# Reshaping a nanobody against peptidoglycan-associated lipoprotein

The nanobody in this study covered a surface of the peptidoglycan-associated lipoprotein from Kangiellaceae made of several strands, their adjoining loops and one side of a helix. Hydrophobic side chains lay among charged ones there, with glutamates especially common. All structures were modeled, so every effect on binding described here is a prediction, not a measurement.

Target sequence: MKRSVQLLLALTAALTLAACSTTKPEEEQVDTSAQDAAAQAEAEALARQRAAEEAERQRIAALLENNVVYFDFDDDSIRSEYVELLEAHAKYIQSSGKSVVLEGHADERGTPEYNLALGERRAKSVAQLMRTYGVSDSSIEVISFGEEAPANPAHNEEAWQENRRVEIKYQ

Starting nanobody: QVQLQESGGGLVQAGGSLRLSCAASGSTSNIKAMGWYRQAPGKQREFVAISYGRGSKLAGSVKGRFTISRDNAKNTVYLQMNSLEPEDTAVYYCNVRIGLSHYWGQGTQVTVSA

Predicted complex (target, then binder):
Amino acid sequence: MKRSVQLLLALTAALTLAACSTTKPEEEQVDTSAQDAAAQAEAEALARQRAAEEAERQRIAALLENNVVYFDFDDDSIRSEYVELLEAHAKYIQSSGKSVVLEGHADERGTPEYNLALGERRAKSVAQLMRTYGVSDSSIEVISFGEEAPANPAHNEEAWQENRRVEIKYQ
Amino acid sequence: QVQLQESGGGLVQAGGSLRLSCAASGSTSNIKAMGWYRQAPGKQREFVAISYGRGSKLAGSVKGRFTISRDNAKNTVYLQMNSLEPEDTAVYYCNVRIGLSHYWGQGTQVTVSA
Repeated sequence: MKRSVQLLLALTAALTLAACSTTKPEEEQVDTSAQDAAAQAEAEALARQRAAEEAERQRIAALLENNVVYFDFDDDSIRSEYVELLEAHAKYIQSSGKSVVLEGHADERGTPEYNLALGERRAKSVAQLMRTYGVSDSSIEVISFGEEAPANPAHNEEAWQENRRVEIKYQ
Repeated sequence: QVQLQESGGGLVQAGGSLRLSCAASGSTSNIKAMGWYRQAPGKQREFVAISYGRGSKLAGSVKGRFTISRDNAKNTVYLQMNSLEPEDTAVYYCNVRIGLSHYWGQGTQVTVSA
């Protein structure tokens, strides 16, 4: 029942003077109209709030479809373009109660041992950012593949960029 | 010191199946992940599959044909290999991750004949 049933009004005792009801009950209609207008304004505000909430849910859902963070050569710093993405995942982890595995990767340049450590640092950087948004340690697992699980095995810069990544895997 | 015992390799015709197993013993309390790598003659060792905590990963070349599973109570990892192709011929190595270190089995030969 969106409409208020509160009607109020001028219970002025003017009723005692006039048995003449030639005037239409516009005063009641006006009082009723004011309450109906307020109820409609409230309903419109609620509808606008719901539309904004739906738009935000769709924006977040689109962010959550992206589960890969890319890195520059020999770098474990989170590019600024991924901060919003990782905040969305962090909030989703907290609200859903789900856990994630962060899989760290590097391109092939360097030794396997060096790249294993680099992948670990990349995954830990993502984990640390998620923790700053409130994700508990028990919700995050980190594992590095170094250079050993390339997304693209070719030997060129395009492939190496695809391999310098952290993948976000929900349980 | 962790020790790894692989089994299940052998010779199989193309299209066939094999199941590899690897049991870890010794200092197993810090195992983070267990999995499989392989090395074909003249090639570098390559990742095949890994099972870790709450997840697993398969190399793209074996996805849909291989599956990995783990029995944590036995510290044992299994690789079910279906629809084998001659290109799957390799020595398969059990791998255990403790921290950032890899620990390797002695390997088991898988040979897929045409």

The nanobody's second binding loop, CDR2, met the strands through Y52, G53, R54 and K57. K32 in CDR1 and L100 in CDR3 reached the helix, while framework residues Y37 and F47 touched a target loop. Each round altered the baseline, the best design so far, and was compared with it.

## Round 1: Position 100

Changing L to N at position 100 in CDR3 was predicted to weaken binding greatly. The leucine had rested against the target's L116, A117 and E120, and the variant could not be placed reliably. Asparagine is more polar and probably gave up hydrophobic contact that the starting design relied on. The baseline stayed unchanged.

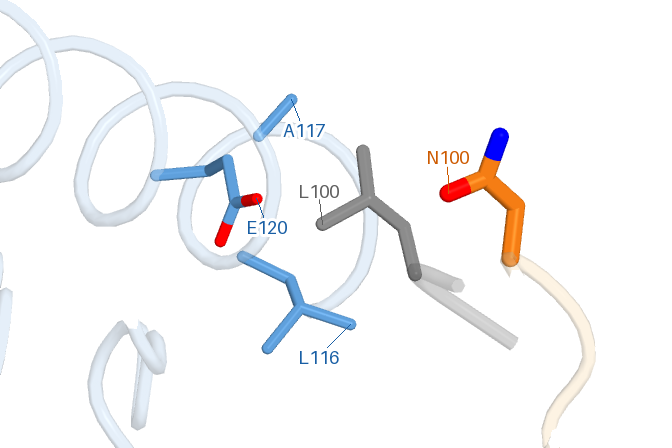
L to N at position 100, overlaid on the earlier pose, with the old side chain in gray, the new in orange and target residues L116, A117 and E120 in blue. The close-ups each come from a single predicted structure, whose polar contacts are dashed; a bond that most other predictions lack is treated as absent in the text.

## Round 2: Position 57

With K to L at position 57 in CDR2, computed binding went down sharply. The lysine had formed salt bridges with the target's E103 and E167 and leaned on F145, although it also sat near the positive K169. The variant had no dependable pose. Leucine can supply nonpolar contact but cannot pair with glutamates, which may explain the loss. Lysine was kept.

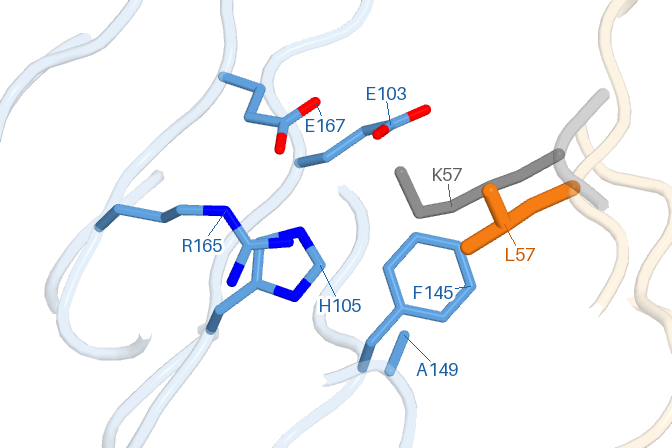
K to L at position 57, with target residues including E103, F145 and E167.

## Round 3: Positions 33, 50, 56 and 100

This round combined A to V at position 33 in CDR1, I to D at position 50 and S to F at position 56 in CDR2, and L to D at position 100. It came out far behind in the prediction and was dropped.

The binder's A33 had grazed target I143, and S56 had no lasting contact. Its I50 had touched target F145, and L100 the helix. Putting charged aspartates at those hydrophobic contacts was plausibly costly, but the variant's placement was uncertain and no substitution could be singled out.

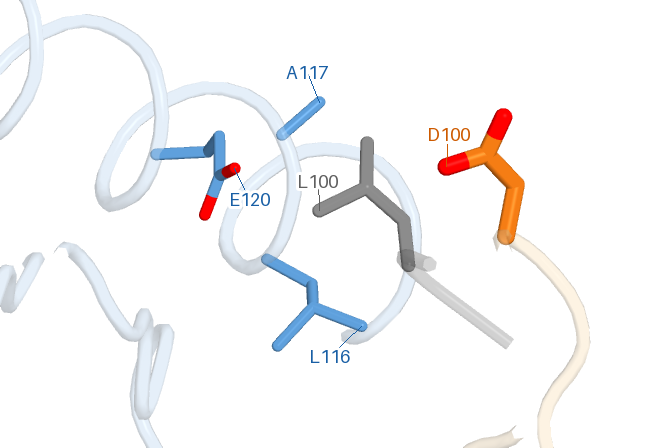
L to D at position 100, overlaid on the earlier pose beside target L116, A117 and E120.

## Round 4: Positions 52, 54, 56 and 97

A variant with Y to G at position 52, R to T at position 54, S to Y at position 56 and R to E at position 97 was predicted to bind much worse.

In the baseline, Y52 lay over the target's V101 and I143 and hydrogen-bonded to E103. The binder's R54 touched target S99 and Q171 and hydrogen-bonded with S138 and E141, while its R97 bonded to the backbone of target S144. Losing a ring and both arginines could have undone much of this, though no trustworthy pose showed which loss mattered. None of the substitutions was retained.

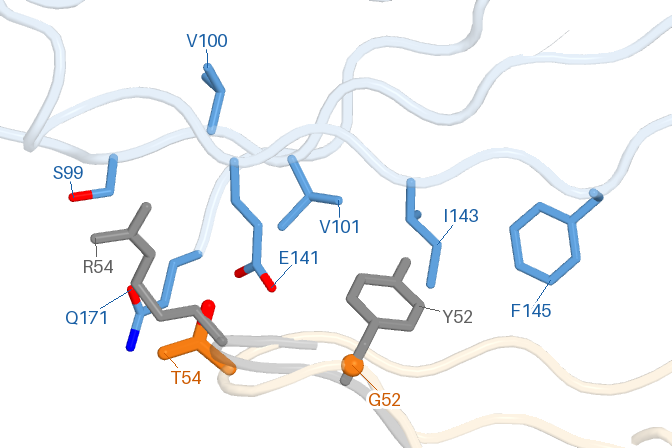
R to T at position 54 and Y to G at position 52, overlaid on the earlier pose near target S99, V101, E141, I143 and Q171.

## Round 5: Position 97

On its own, R to Y at position 97 in CDR3 was predicted to be harmful. Arginine's long, flexible side chain had reached the backbone of target S144, a hydrogen bond that a rigid ring might struggle to reproduce. Without a settled pose for the variant, that remained an inference. Arginine stayed.

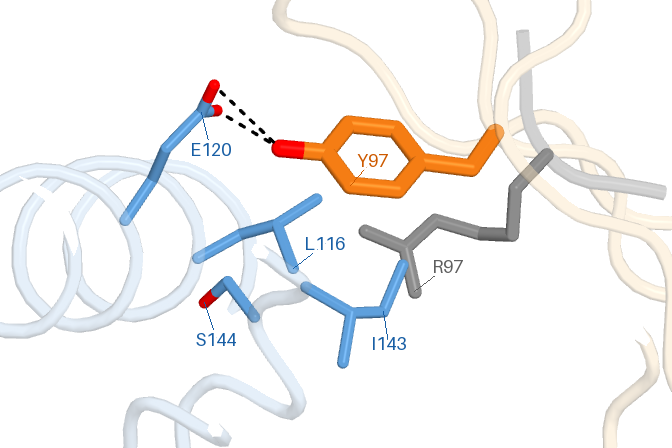
R to Y at position 97, with target L116, E120, I143 and S144.

## Round 6: Position 52

Computed binding went down steeply after Y to N at position 52, and no clear binding arrangement emerged. Asparagine can form hydrogen bonds, but it was probably too small to cover the target's V101 and I143 while reaching E103 as tyrosine had. The baseline held.

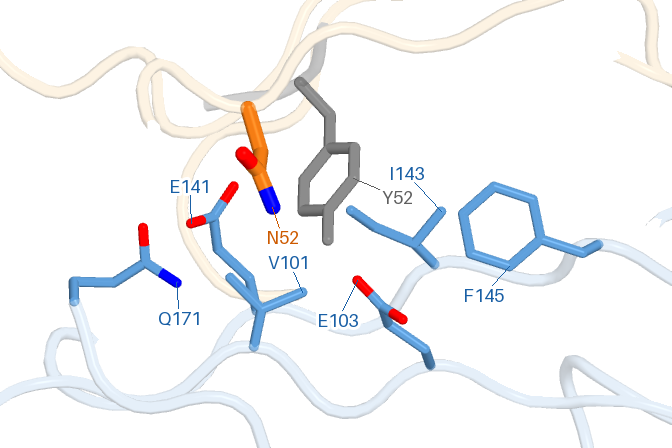
Y to N at position 52, with target residues including V101, E103 and I143.

## Round 7: Positions 54, 57, 100 and 102

Together, R to E at position 54, K to P at position 57, L to S at position 100 and H to L at position 102 were predicted to weaken binding severely.

The binder's H102, in CDR3, had only brushed target L116 and E148, whereas the other three residues had been well engaged. Proline could not replace lysine's salt bridges, and the new glutamate may have been repelled by target E141. The complex was too uncertain to confirm a cause, and the set was discarded.

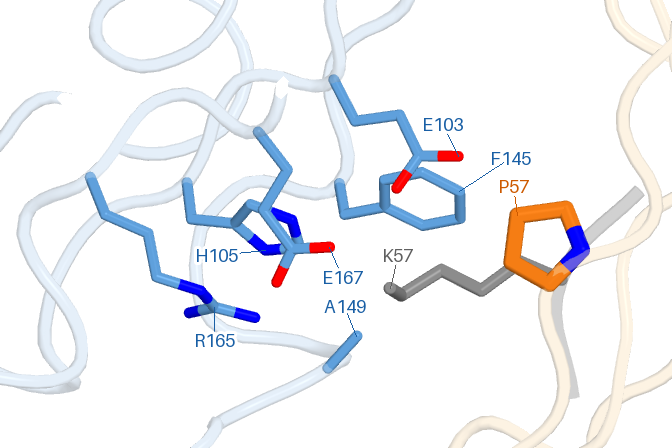
K to P at position 57, overlaid on the earlier pose near target E103, F145 and E167.

## Round 8: Position 52

The substitution Y to L at position 52 came out far behind in the prediction, again without a reliable pose. Leucine might seem suited to the target's V101 and I143, but it lacks both the flat ring and the hydroxyl that bonded to E103. Hydrophobicity alone appeared insufficient, and tyrosine remained.

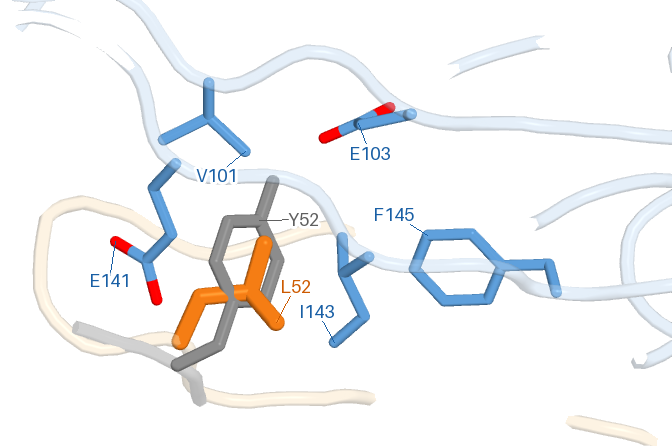
Y to L at position 52, overlaid on the earlier pose near target V101, E103, I143 and F145.

## Round 9: Position 55

With G to L at position 55 in CDR2, computed binding went up. Glycine had made no consistent contact, whereas leucine settled against the target's V101, K169 and Q171. Lysine and glutamine have nonpolar stems beneath their polar tips, so together with valine they probably offered leucine a suitable surface.

Other contacts adjusted. The binder's Y52 reached target F145 as F47 left it, R54 traded its hydrogen bond to target S138 for bonding with Q171, and G53 lost its backbone bond to target E141. This variant became the baseline.

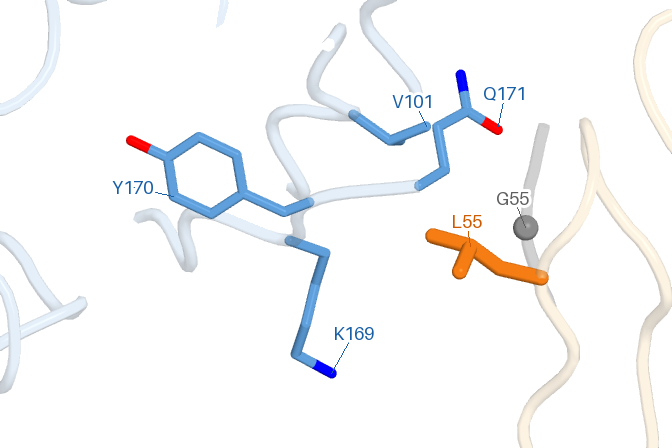
G to L at position 55, with target V101, K169, Y170 and Q171.

## Round 10: Positions 54, 58, 100 and 102

A variant with R to S at position 54, L to Y at position 58, L to N at position 100 and H to M at position 102 was predicted to bind better.

Methionine lay against target L116, which histidine had only skimmed. Serine kept a backbone hydrogen bond to target Q171, and position 58 in CDR2 had no steady partner before or after. Asparagine made only glancing contact with target E120 and K124. Elsewhere, the binder's F47 gained contact with target F145 and A149, K57 fitted against target E103, and K32 lost its salt bridge to target E120.

All four substitutions entered the baseline, and none could be credited separately. The same asparagine had been predicted to be very harmful in round 1, so its cost was apparently offset or reduced in this new context.

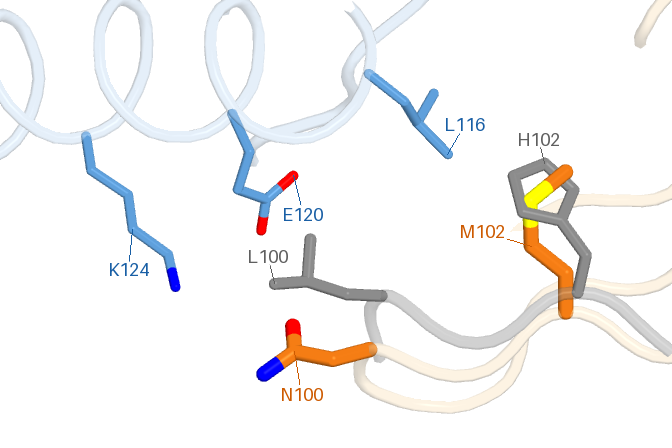
L to N at position 100 and H to M at position 102 near target L116, E120 and K124, with the old binder overlaid on the new pose.

## Round 11: Position 57

Changing K to D at position 57 was predicted to be very harmful. Aspartate formed a salt bridge with the target's K169, but gave up those with E103 and E167 and put negative charge beside E103. The pose shifted, and the binder's K32 lost its hydrogen bond to target V142. New contacts from the binder's L55 and M102 evidently did not compensate. This mixed-charge site seemed to prefer a positive partner, and lysine stayed.

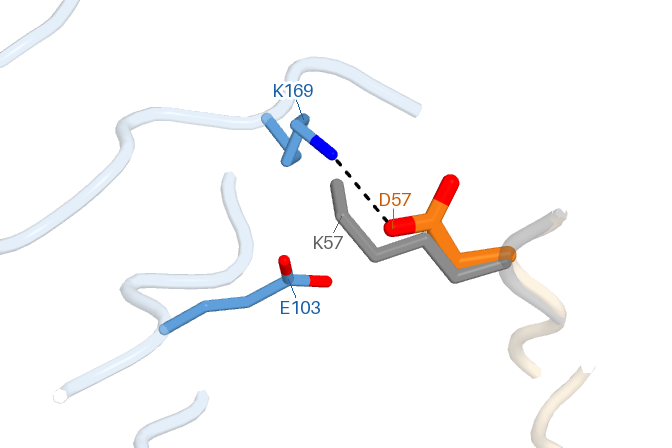
K to D at position 57 near target E103 and K169, with the old binder overlaid on the new pose.

## Round 12: Position 53

After G to N at position 53 in CDR2, computed binding went down. Glycine had scarcely met the target's Q171, while asparagine rested against it and hydrogen-bonded to E141. However, the binder's S54 lost its backbone bond to target Q171, and L55 lost contact with target K169 and Q171. The added side chain seemed to cost its neighbors more than it contributed. Glycine was kept.

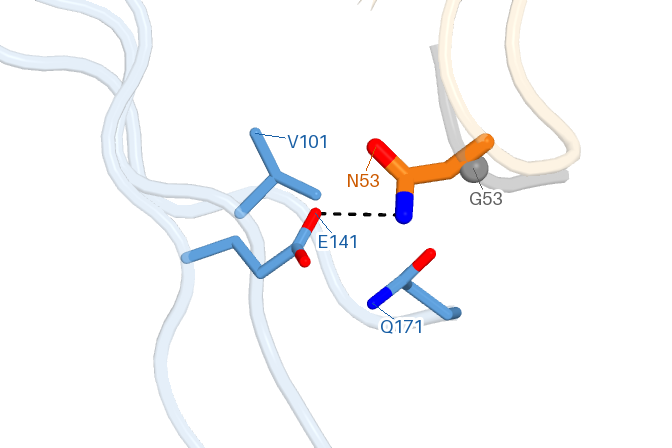
G to N at position 53, with target V101, E141 and Q171.

## Round 13: Positions 28, 30, 55 and 102

The combination of T to I at position 28, N to S at position 30, L to I at position 55 and M to S at position 102 came out far behind in the prediction.

The first two positions, in CDR1, had no regular target contacts. Isoleucine branches closer to the backbone than leucine and may have fitted poorly by target V101, while serine may have been too short to reach target L116. The variant could not be positioned with confidence, so the causes stayed unresolved and the baseline stood.

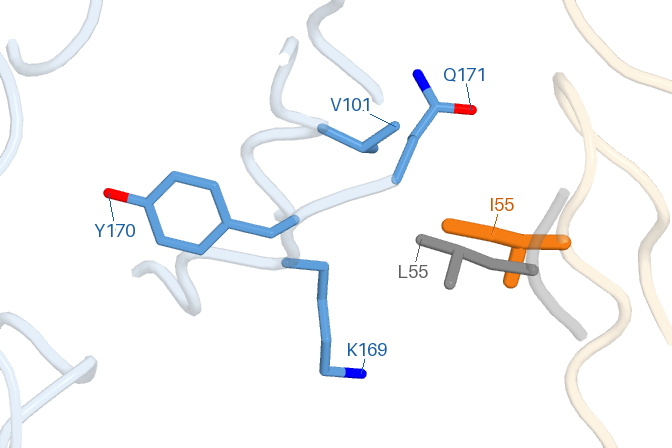
L to I at position 55, with target V101, K169, Y170 and Q171.

## Round 14: Position 52

The substitution Y to F at position 52 was predicted to weaken binding greatly. The ring still covered the target's V101 and I143 and now touched E141, but it lost the hydrogen bond to E103 and contact with E103 and F145. The binder's L55 and K57 also lost some contact, while S54 and N100 gained some. Because phenylalanine lacks only tyrosine's hydroxyl, that group probably mattered both as a bonding partner and in positioning the ring. Tyrosine was retained.

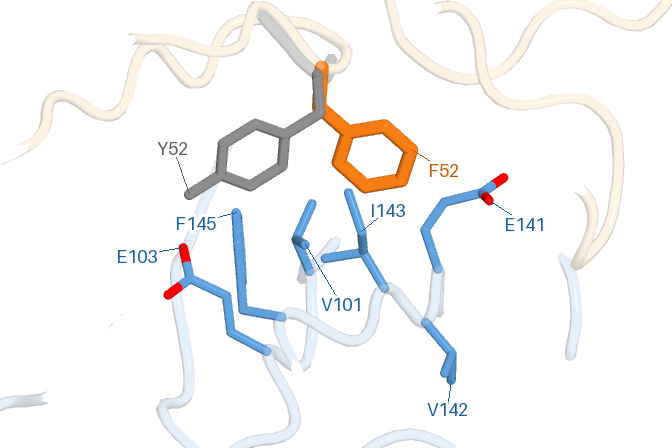
Y to F at position 52, with target residues including V101, E103, E141, I143 and F145.

## Round 15: Position 57

With K to I at position 57, the nanobody was predicted to bind worse. In a shifted pose, isoleucine lay against the target's I143 and F145, and the salt bridges to E103 and E167 were gone. The binder's K32 regained its salt bridge to target E120 but lost its bond to V142, and Y52 left target V101. Other gains, including a hydrogen bond from binder Q44 to target H155, apparently could not replace lysine's charge pairing. The baseline was unchanged.

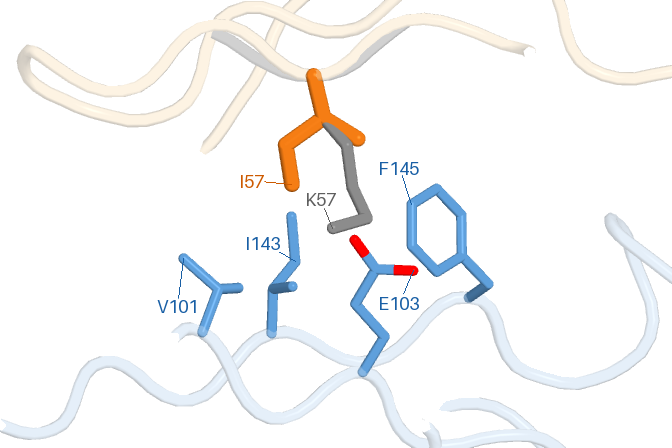
K to I at position 57 near target V101, E103, I143 and F145, with the old binder overlaid on the new pose.

## Round 16: Positions 53, 54, 55 and 102

This round joined G to L at position 53, S to Y at position 54, L to Y at position 55 and M to F at position 102. Computed binding went down by a large margin.

The three CDR2 residues had all sat near target Q171, and methionine against target L116. Enlarging three consecutive residues may have crowded the loop, but there was no credible pose to test that idea or separate the substitutions. None was carried forward.

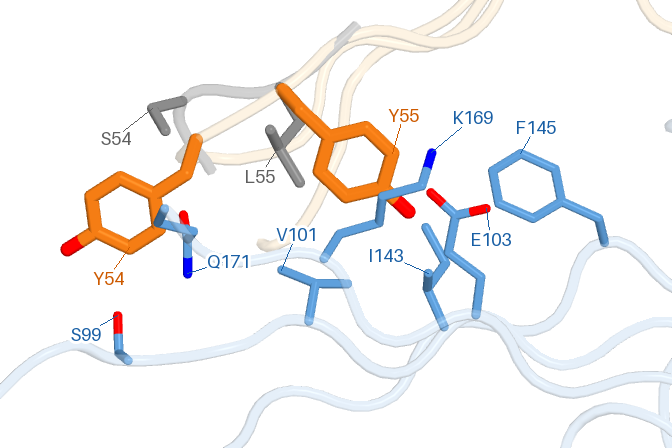
L to Y at position 55 and S to Y at position 54, overlaid on the earlier pose near target V101, K169 and Q171.

## The resulting design

The best design came from round 10 and differed from the start at S54, L55, Y58, N100 and M102. It was predicted to bind far better than the starting nanobody, with moderate confidence in the modeled interface.

Final nanobody: QVQLQESGGGLVQAGGSLRLSCAASGSTSNIKAMGWYRQAPGKQREFVAISYGSLSKYAGSVKGRFTISRDNAKNTVYLQMNSLEPEDTAVYYCNVRIGNSMYWGQGTQVTVSA

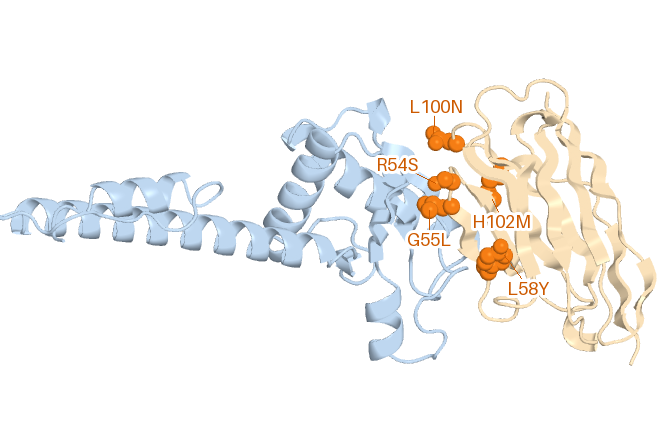
The whole final complex, with the target in pale blue, the binder in pale orange and the side chains that differ from the start as orange spheres.

## What this target wants from a binder

The predictions favored an interface centered on CDR2. Position 52 called for tyrosine, with its ring over the target's V101, I143 and F145 and its hydroxyl bonded to E103. Position 57 called for a long, positive side chain, here lysine, reaching target E103 and E167. Leucine at position 55, against target V101, K169 and Q171, was the only substitution predicted to be helpful on its own. Glycine was preferred at position 53, and serine at position 54 was enough to keep a backbone bond.

Around this center, the favored design had hydrophobic F47 and I50 on target F145, M102 on target L116, and K32 and R97 bonding to the target backbone at V142 and S144. Of these, only R97 was tested alone, and the needs of position 100 appeared to depend on context.

The predictions argued against removing the ring or hydroxyl at position 52, neutralizing or reversing the charge at position 57, putting tyrosine at position 97, and filling positions 53 to 55 with bulky side chains all at once.